Target, an AraC-type DNA-binding protein from Candidatus Kryptonia (possibly one domain of it): MLLNKRNLENFIRGNISKQNFCVSEVADYFDVSVSYLYDFIAENYGTTLHKLIETYRLEKAIRLISEGVNFKNVCKECGYYRIRTFRGAFKRRLGISPLEFKRMLDENFEFKEKLVRNYLGILWDGVRGWCDDKV

Starting design, an 89-residue minibinder: MSEKGLALLAMYRFARQFLPKKAVRATEEALAAIAAGASKEEILKLIDEAMKTVREEKKKYKGKKYKKTRSAANRILVKLQEAKKEAEQ

Structure prediction before any mutation:
Amino acid sequence: MLLNKRNLENFIRGNISKQNFCVSEVADYFDVSVSYLYDFIAENYGTTLHKLIETYRLEKAIRLISEGVNFKNVCKECGYYRIRTFRGAFKRRLGISPLEFKRMLDENFEFKEKLVRNYLGILWDGVRGWCDDKV
Amino acid sequence: MSEKGLALLAMYRFARQFLPKKAVRATEEALAAIAAGASKEEILKLIDEAMKTVREEKKKYKGKKYKKTRSAANRILVKLQEAKKEAEQ
């Protein structure tokens, strides 16, 4: 498969539910070395593959929680073996727990879509550090 | 809490790890007033004070090593301004 941003993002999205999804699988799919893959991701995203995978996992988690999926199934669907790991990653990247996020959506149902969009924005701003040009 | 108050809260919960203590406290005071349903006058006053404090604190943090602090301040200022406009309605 040709390695470019679109193909990489599609492949990651299609595989984030695998708990053991790893760099070697990505490198093999695109027929490149692990070293080349890390350089590609650093150049095109300014981050690591691990952080990019985590970002896509948490993006799916935000969407599933907003759809009412229970946390056990959110954790499984997003490729987290342990709910504690999921909770930690979610809080580290978004500043609140999955439960607090769920409660905020429920208590503010009329703004749900805007709240989801705001949290997705925060998540993606965190990938490269913050770009300050578009505030 | 209002739509723009919730957007400010979301940004604050993430951004506070990068913000100076004075900016954190000032933003929290504005958020507390919004959450409590304080008067329009009190909410606007606290938002204005928060924006002033965040701008003053931002000026103290120059250079490459404080890029995240300045970016967090800029993000909070945007959300404070949106909350101000909402409260003025």

The site was a largely helical surface toward the target's C-terminus. Binder helix 1 lay across the target's Ile96, Met104, Leu115, Tyr119 and Ile122. Helices 1 and 4 both met Trp130 in a target loop, and salt bridges joined binder Glu3 to target Lys114 and binder Arg75 to target Asp125.

All structures and binding changes were computed, not measured. Each candidate was made from, and compared with, the reference, meaning the best design up to that point. Below, residues numbered above 89 belong to the target and all others to the binder.

## Candidate 1: p.Glu3Gln

Glu3, on helix 1, rested against target Phe111 and Lys114 and paired with the lysine's charge. Changing it to glutamine gave a large predicted loss. The binder could no longer be placed reliably, perhaps because an amide keeps glutamate's shape but cannot form a salt bridge.

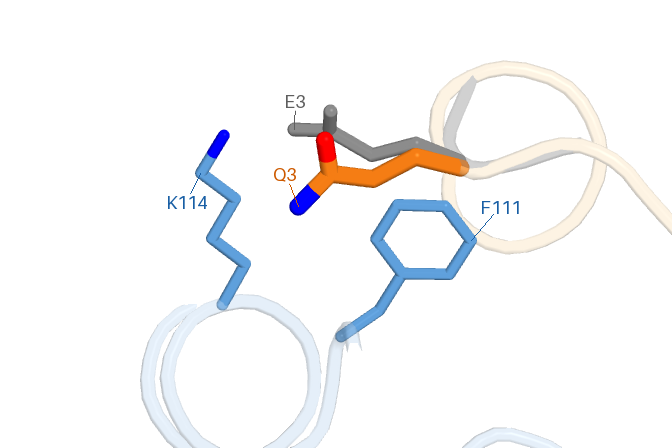
The p.Glu3Gln variant laid onto the earlier pose, with the old side chain gray, the new one orange, and target Phe111 and Lys114 blue. Throughout, dashed lines are the polar contacts of just the one model drawn; the text goes by what most predictions agree on, which may be fewer bonds.

## Candidate 2: p.Glu3Ser

Serine replaced the same glutamate beside Phe111 and Lys114. This candidate ranked far worse. Its pose was uncertain, but a short, neutral side chain would presumably give up both the packing and the charge pair.

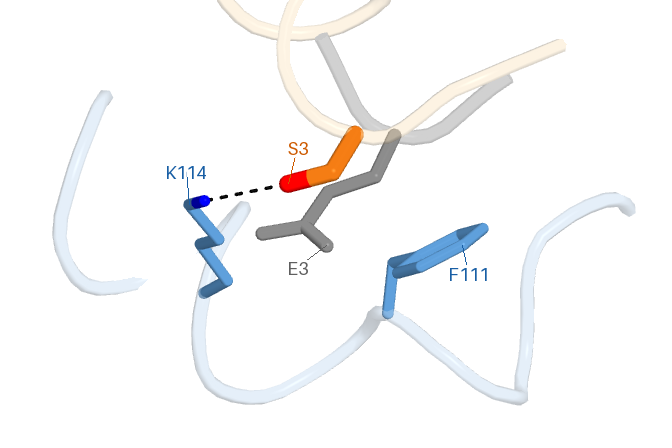
The p.Glu3Ser mutation beside target Phe111 and Lys114.

## Candidate 3: p.Leu6Lys

Leu6, which sat against target Asn108 and Leu115, became lysine. The mutation was predicted to be harmful. No dependable complex emerged, and a charged group was probably a poor match for the hydrophobic surface around Leu115.

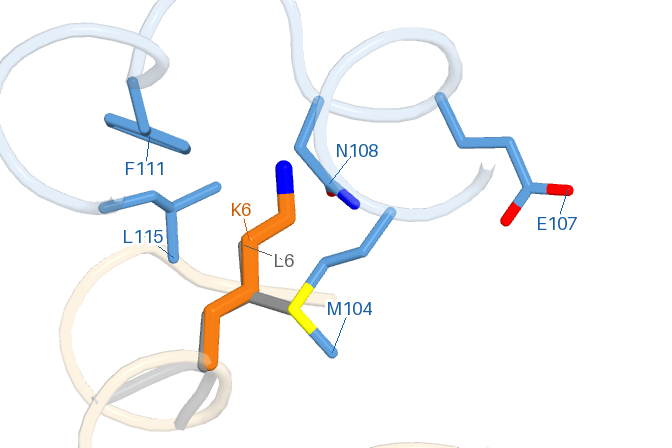
The p.Leu6Lys variant on the earlier pose, with target Met104, Glu107, Asn108, Phe111 and Leu115.

## Candidate 4: p.Arg16Val

Valine replaced Arg16, a helix 1 residue with no consistent target partner. The binder was predicted to bind more weakly. Its placement became unclear, and the contacts offered no explanation, although valine generally suits helices less well than arginine.

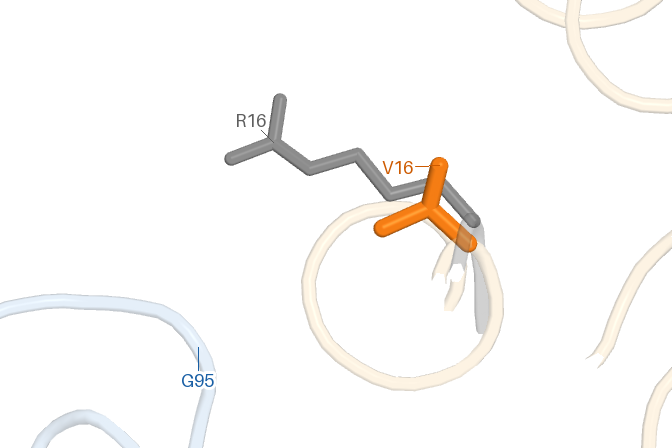
The p.Arg16Val mutation near target Gly95.

## Candidate 5: p.Ala7Gly

Ala7 only grazed target Asn118. Trimming it to glycine brought a predicted loss. The complex was poorly defined, possibly because glycine's flexibility destabilized the helix carrying most of the interface.

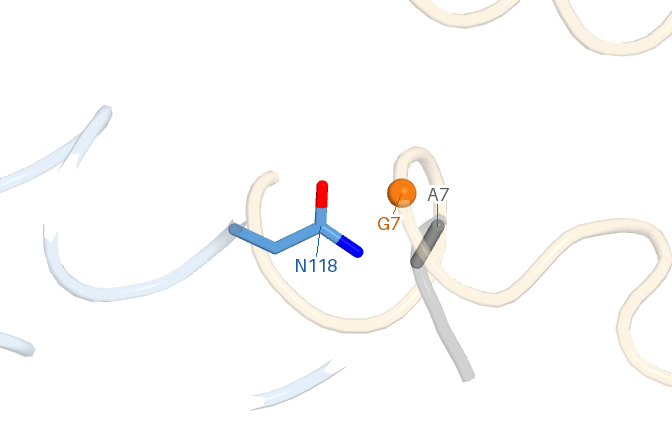
The p.Ala7Gly mutation beside target Asn118.

## Candidate 6: p.Leu9Ala

Leu9, which leaned on target Met104, was shortened to alanine. The result ranked worse. There was no trustworthy pose to inspect, but a methyl group was probably too short to reach the methionine.

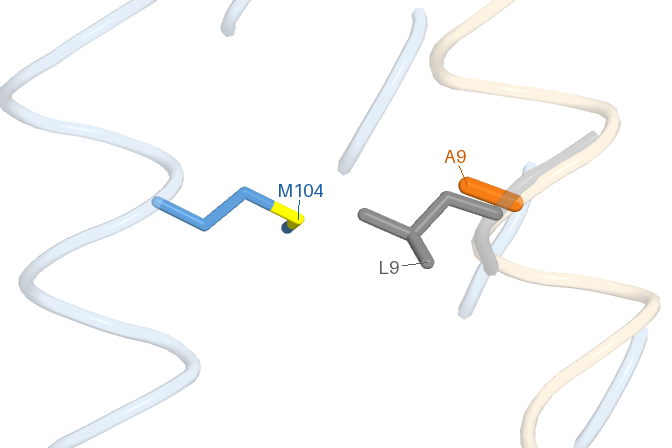
The p.Leu9Ala mutation beside target Met104.

## Candidate 7: p.Leu6Phe

Phenylalanine took the place of Leu6 against Asn108 and Leu115. The predicted loss was large. The binder found no convincing position, suggesting that hydrophobicity alone was insufficient and that a rigid ring fitted less well than leucine.

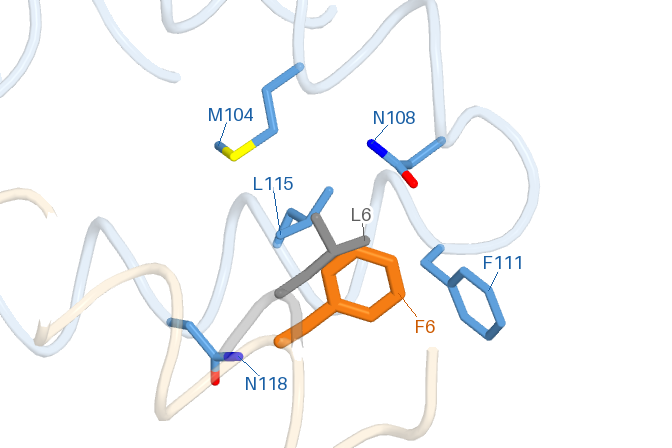
The p.Leu6Phe mutation among target Met104, Asn108, Phe111, Leu115 and Asn118.

## Candidate 8: p.Glu3Arg

Arginine reversed the charge of Glu3, the partner of Lys114 and neighbor of Phe111. This was predicted to be very harmful. The pose was again unresolved. Repulsion may have contributed, but the missing salt bridge was the simplest explanation covering all three replacements.

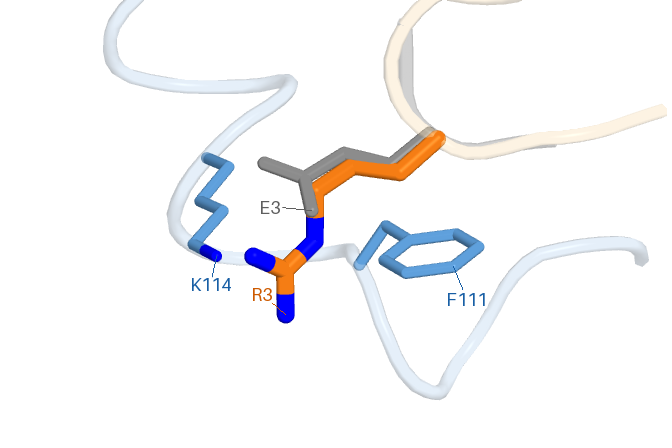
The p.Glu3Arg variant on the earlier pose, with target Phe111 and Lys114.

## Candidate 9: p.Phe14His

Phe14, nestled on helix 1 among target Arg93, Ile122 and Trp130, became histidine. The candidate ranked worse. Histidine kept Ile122 and Trp130 but lost Arg93, while binder Lys79 gained a hydrogen bond to Asn118. The smaller, more polar ring likely filled this space less well.

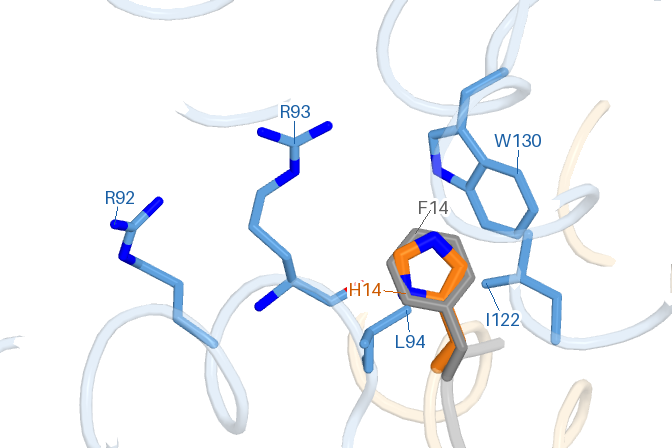
The p.Phe14His mutation among target Arg92, Arg93, Leu94, Ile122 and Trp130.

## Candidate 10: p.Phe18Lys

One helical turn further on, lysine replaced Phe18, which lay against target Trp130. Weaker binding was predicted. The lysine made no lasting contact, so the cost probably came from removing an aromatic partner of the tryptophan.

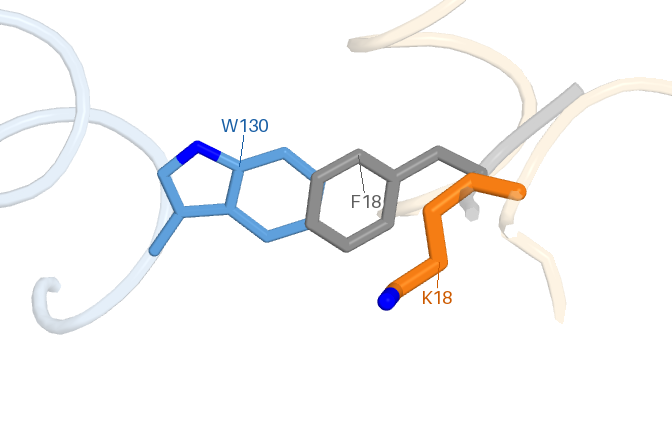
The p.Phe18Lys mutation beside target Trp130.

## Candidate 11: p.Ser71Leu

Ser71, which touched Trp130 from helix 4, became leucine. The mutation was predicted to be helpful, and this candidate replaced the starting design as the reference. Leucine also met Trp130, while binder Ala15 lost contact with it. A larger nonpolar side chain plausibly covered the indole ring better than serine had.

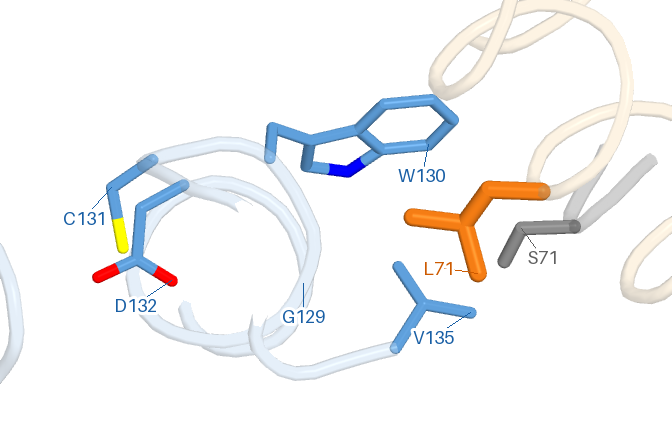
The p.Ser71Leu mutation with target Gly129, Trp130, Cys131, Asp132 and Val135.

## Candidate 12: p.Arg13His

With Leu71 in place, histidine replaced Arg13, which lay against target Ile96. A large predicted gain made this the new reference.

His13 kept the Ile96 contact and added a hydrogen bond to Tyr119. Elsewhere on helix 1, Ala10 now touched Asn118, Met11 reached Ile122, and Arg16 hydrogen-bonded to the backbone of Gly95. Glu3 lost its contacts with Phe111 and Lys114, including the salt bridge. The compact, polar ring may have let the helix settle into a position that relied less on that charge pair.

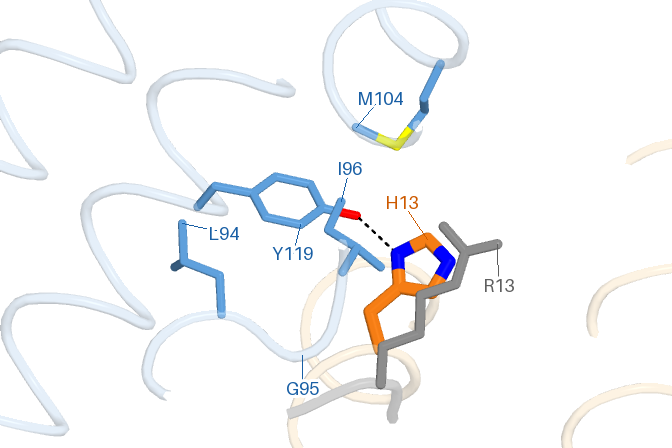
The p.Arg13His mutation among target Leu94, Gly95, Ile96, Met104 and Tyr119.

## Candidate 13: p.Gln81Glu

Gln81, on helix 4 and without a regular target contact, became glutamate. The change was predicted to be harmless, but offered no gain and was not kept. Glutamate did not engage the target either, and was probably too distant to matter.

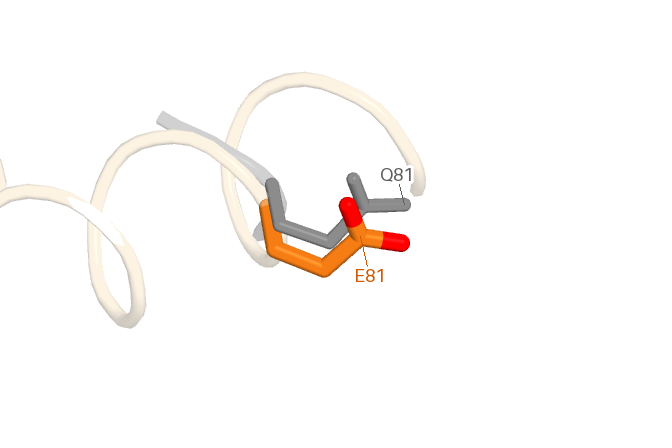
The p.Gln81Glu mutation, with no target residue near enough to draw.

## Candidate 14: p.Lys64Pro

Proline replaced Lys64 in a binder loop, where the lysine had no stable target contact. The candidate ranked about the same, and the reference stood. Proline also stayed clear of the target, and the loop apparently tolerated its restricted backbone.

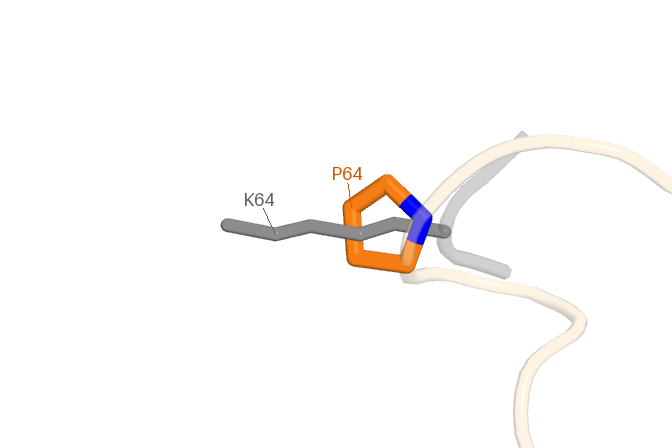
The p.Lys64Pro mutation, with no target residue in drawing range.

## Candidate 15: p.Ala10Ile

Ala10, tucked against target Asn118 and Tyr119, was enlarged to isoleucine. This binder was predicted to bind far more weakly. Isoleucine kept both neighbors and added Leu115, and Glu3 regained its salt bridge to Lys114, but His13 lost its hydrogen bond to Tyr119. The added bulk may have wedged the helix out of its preferred position.

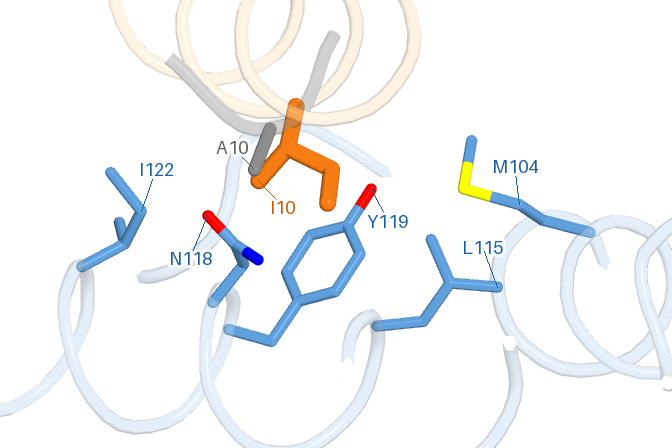
The p.Ala10Ile mutation among target Met104, Leu115, Asn118, Tyr119 and Ile122.

## Candidate 16: p.Ala10Tyr

The same alanine facing Asn118 and Tyr119 became tyrosine. It ranked far worse than the reference. No reliable arrangement was found, which, together with the isoleucine result, suggested room for only a small side chain.

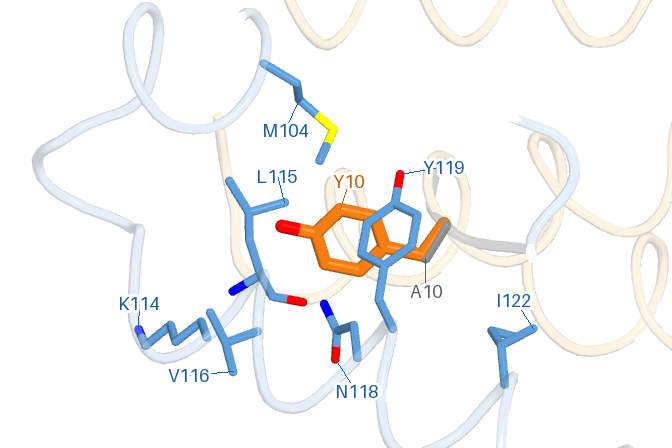
The p.Ala10Tyr variant on the earlier pose, with target residues including Leu115, Asn118, Tyr119 and Ile122.

## Candidate 17: p.His13Leu

Leucine replaced His13, which touched Ile96 and hydrogen-bonded to Tyr119. The outcome was a large predicted loss. Leucine still met Ile96 but could not make the hydrogen bond, and the links from Ala10 to Asn118 and from Arg16 to Gly95 disappeared. The Glu3 salt bridge returned without compensating. Arginine, histidine and leucine all reached Ile96, so histidine's advantage likely lay in its shape and its bond to Tyr119.

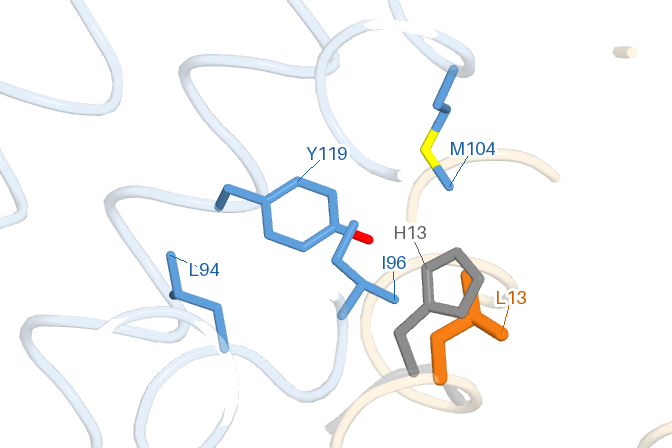
The p.His13Leu mutation among target Leu94, Ile96, Met104 and Tyr119.

## Candidate 18: p.Arg16Asn

Arg16, by now hydrogen-bonded to the backbone of target Gly95, became asparagine. The mutation was predicted to be very harmful. Asparagine held no persistent contact and was probably too short to span the gap. Valine had also been unfavorable before that bond appeared, so arginine may additionally have supported the helix.

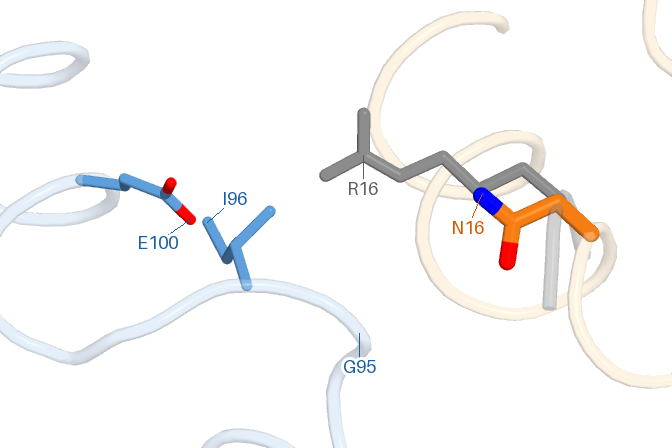
The p.Arg16Asn mutation near target Gly95, Ile96 and Glu100.

## Candidate 19: p.Thr27Ala

Thr27, on helix 2 and without a regular target contact, became alanine. The candidate was predicted to bind more tightly and became the reference. Ala27 did not engage the target either, although binder Gln17 gained a contact with Gly95. Any effect was presumably indirect, perhaps through alanine's preference for helices or altered packing within the binder.

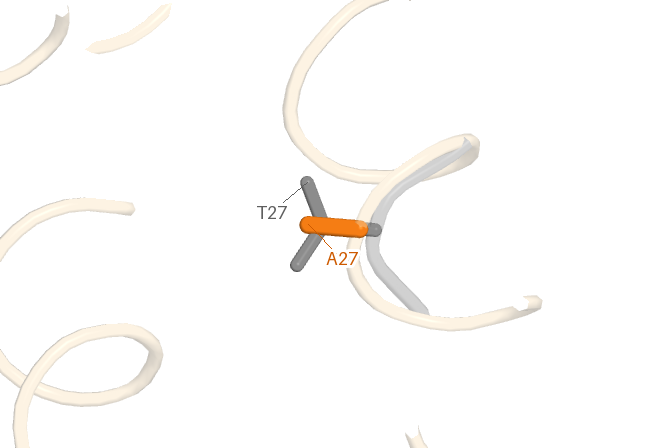
The p.Thr27Ala mutation, with no target residue close enough to show.

## The final design

The best design overall was candidate 19, carrying p.Arg13His/p.Thr27Ala/p.Ser71Leu. It ranked far better than the starting design, and its interface was predicted with confidence.

Final sequence: MSEKGLALLAMYHFARQFLPKKAVRAAEEALAAIAAGASKEEILKLIDEAMKTVREEKKKYKGKKYKKTRLAANRILVKLQEAKKEAEQ

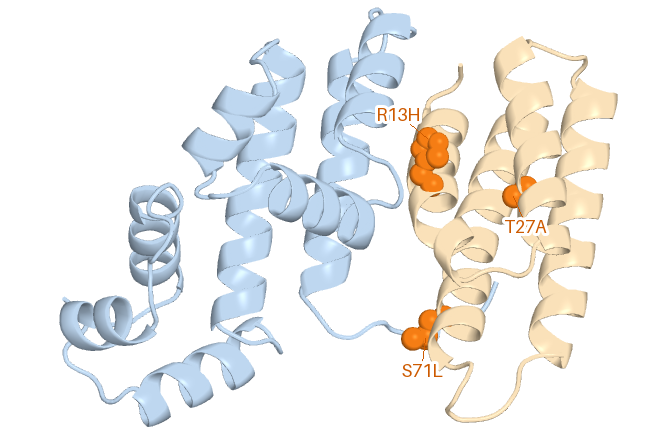
The whole final complex, with the target pale blue, the binder pale orange and the side chains that differ from the start as orange spheres.

## What the target wants from a binder

In the middle of helix 1, the predictions favored a close fit: histidine at position 13 to touch target Ile96 and hydrogen-bond to Tyr119, and a small alanine at position 10 against Asn118 and Tyr119. Arginine was preferred to valine or asparagine at position 16, although its bond to Gly95 was not among the final design's main contacts.

Around target Trp130, they favored nonpolar cover from Phe14, Phe18 and Leu71, with Phe14 also reaching Arg93, Leu94 and Ile122. Met11 against Ile122 and the salt bridge from Arg75 to Asp125 rounded out this region, but neither binder position was varied.

Near the start of helix 1, leucine was favored at position 9 against Met104, and at position 6, where it ended up against Phe111, Lys114 and Leu115 with a backbone hydrogen bond to Asn118. Glutamate was strongly preferred at position 3 in the starting design, but was not retested after its salt bridge disappeared.

The predictions argued against bulk at position 10, a purely hydrophobic residue at 13, polar replacements at 14 and 18, lysine or phenylalanine at 6, and trimming at 7 or 9. Designs that preserved the bond from His13 to Tyr119 were favored over those that lost it, even when the latter picked up contacts elsewhere.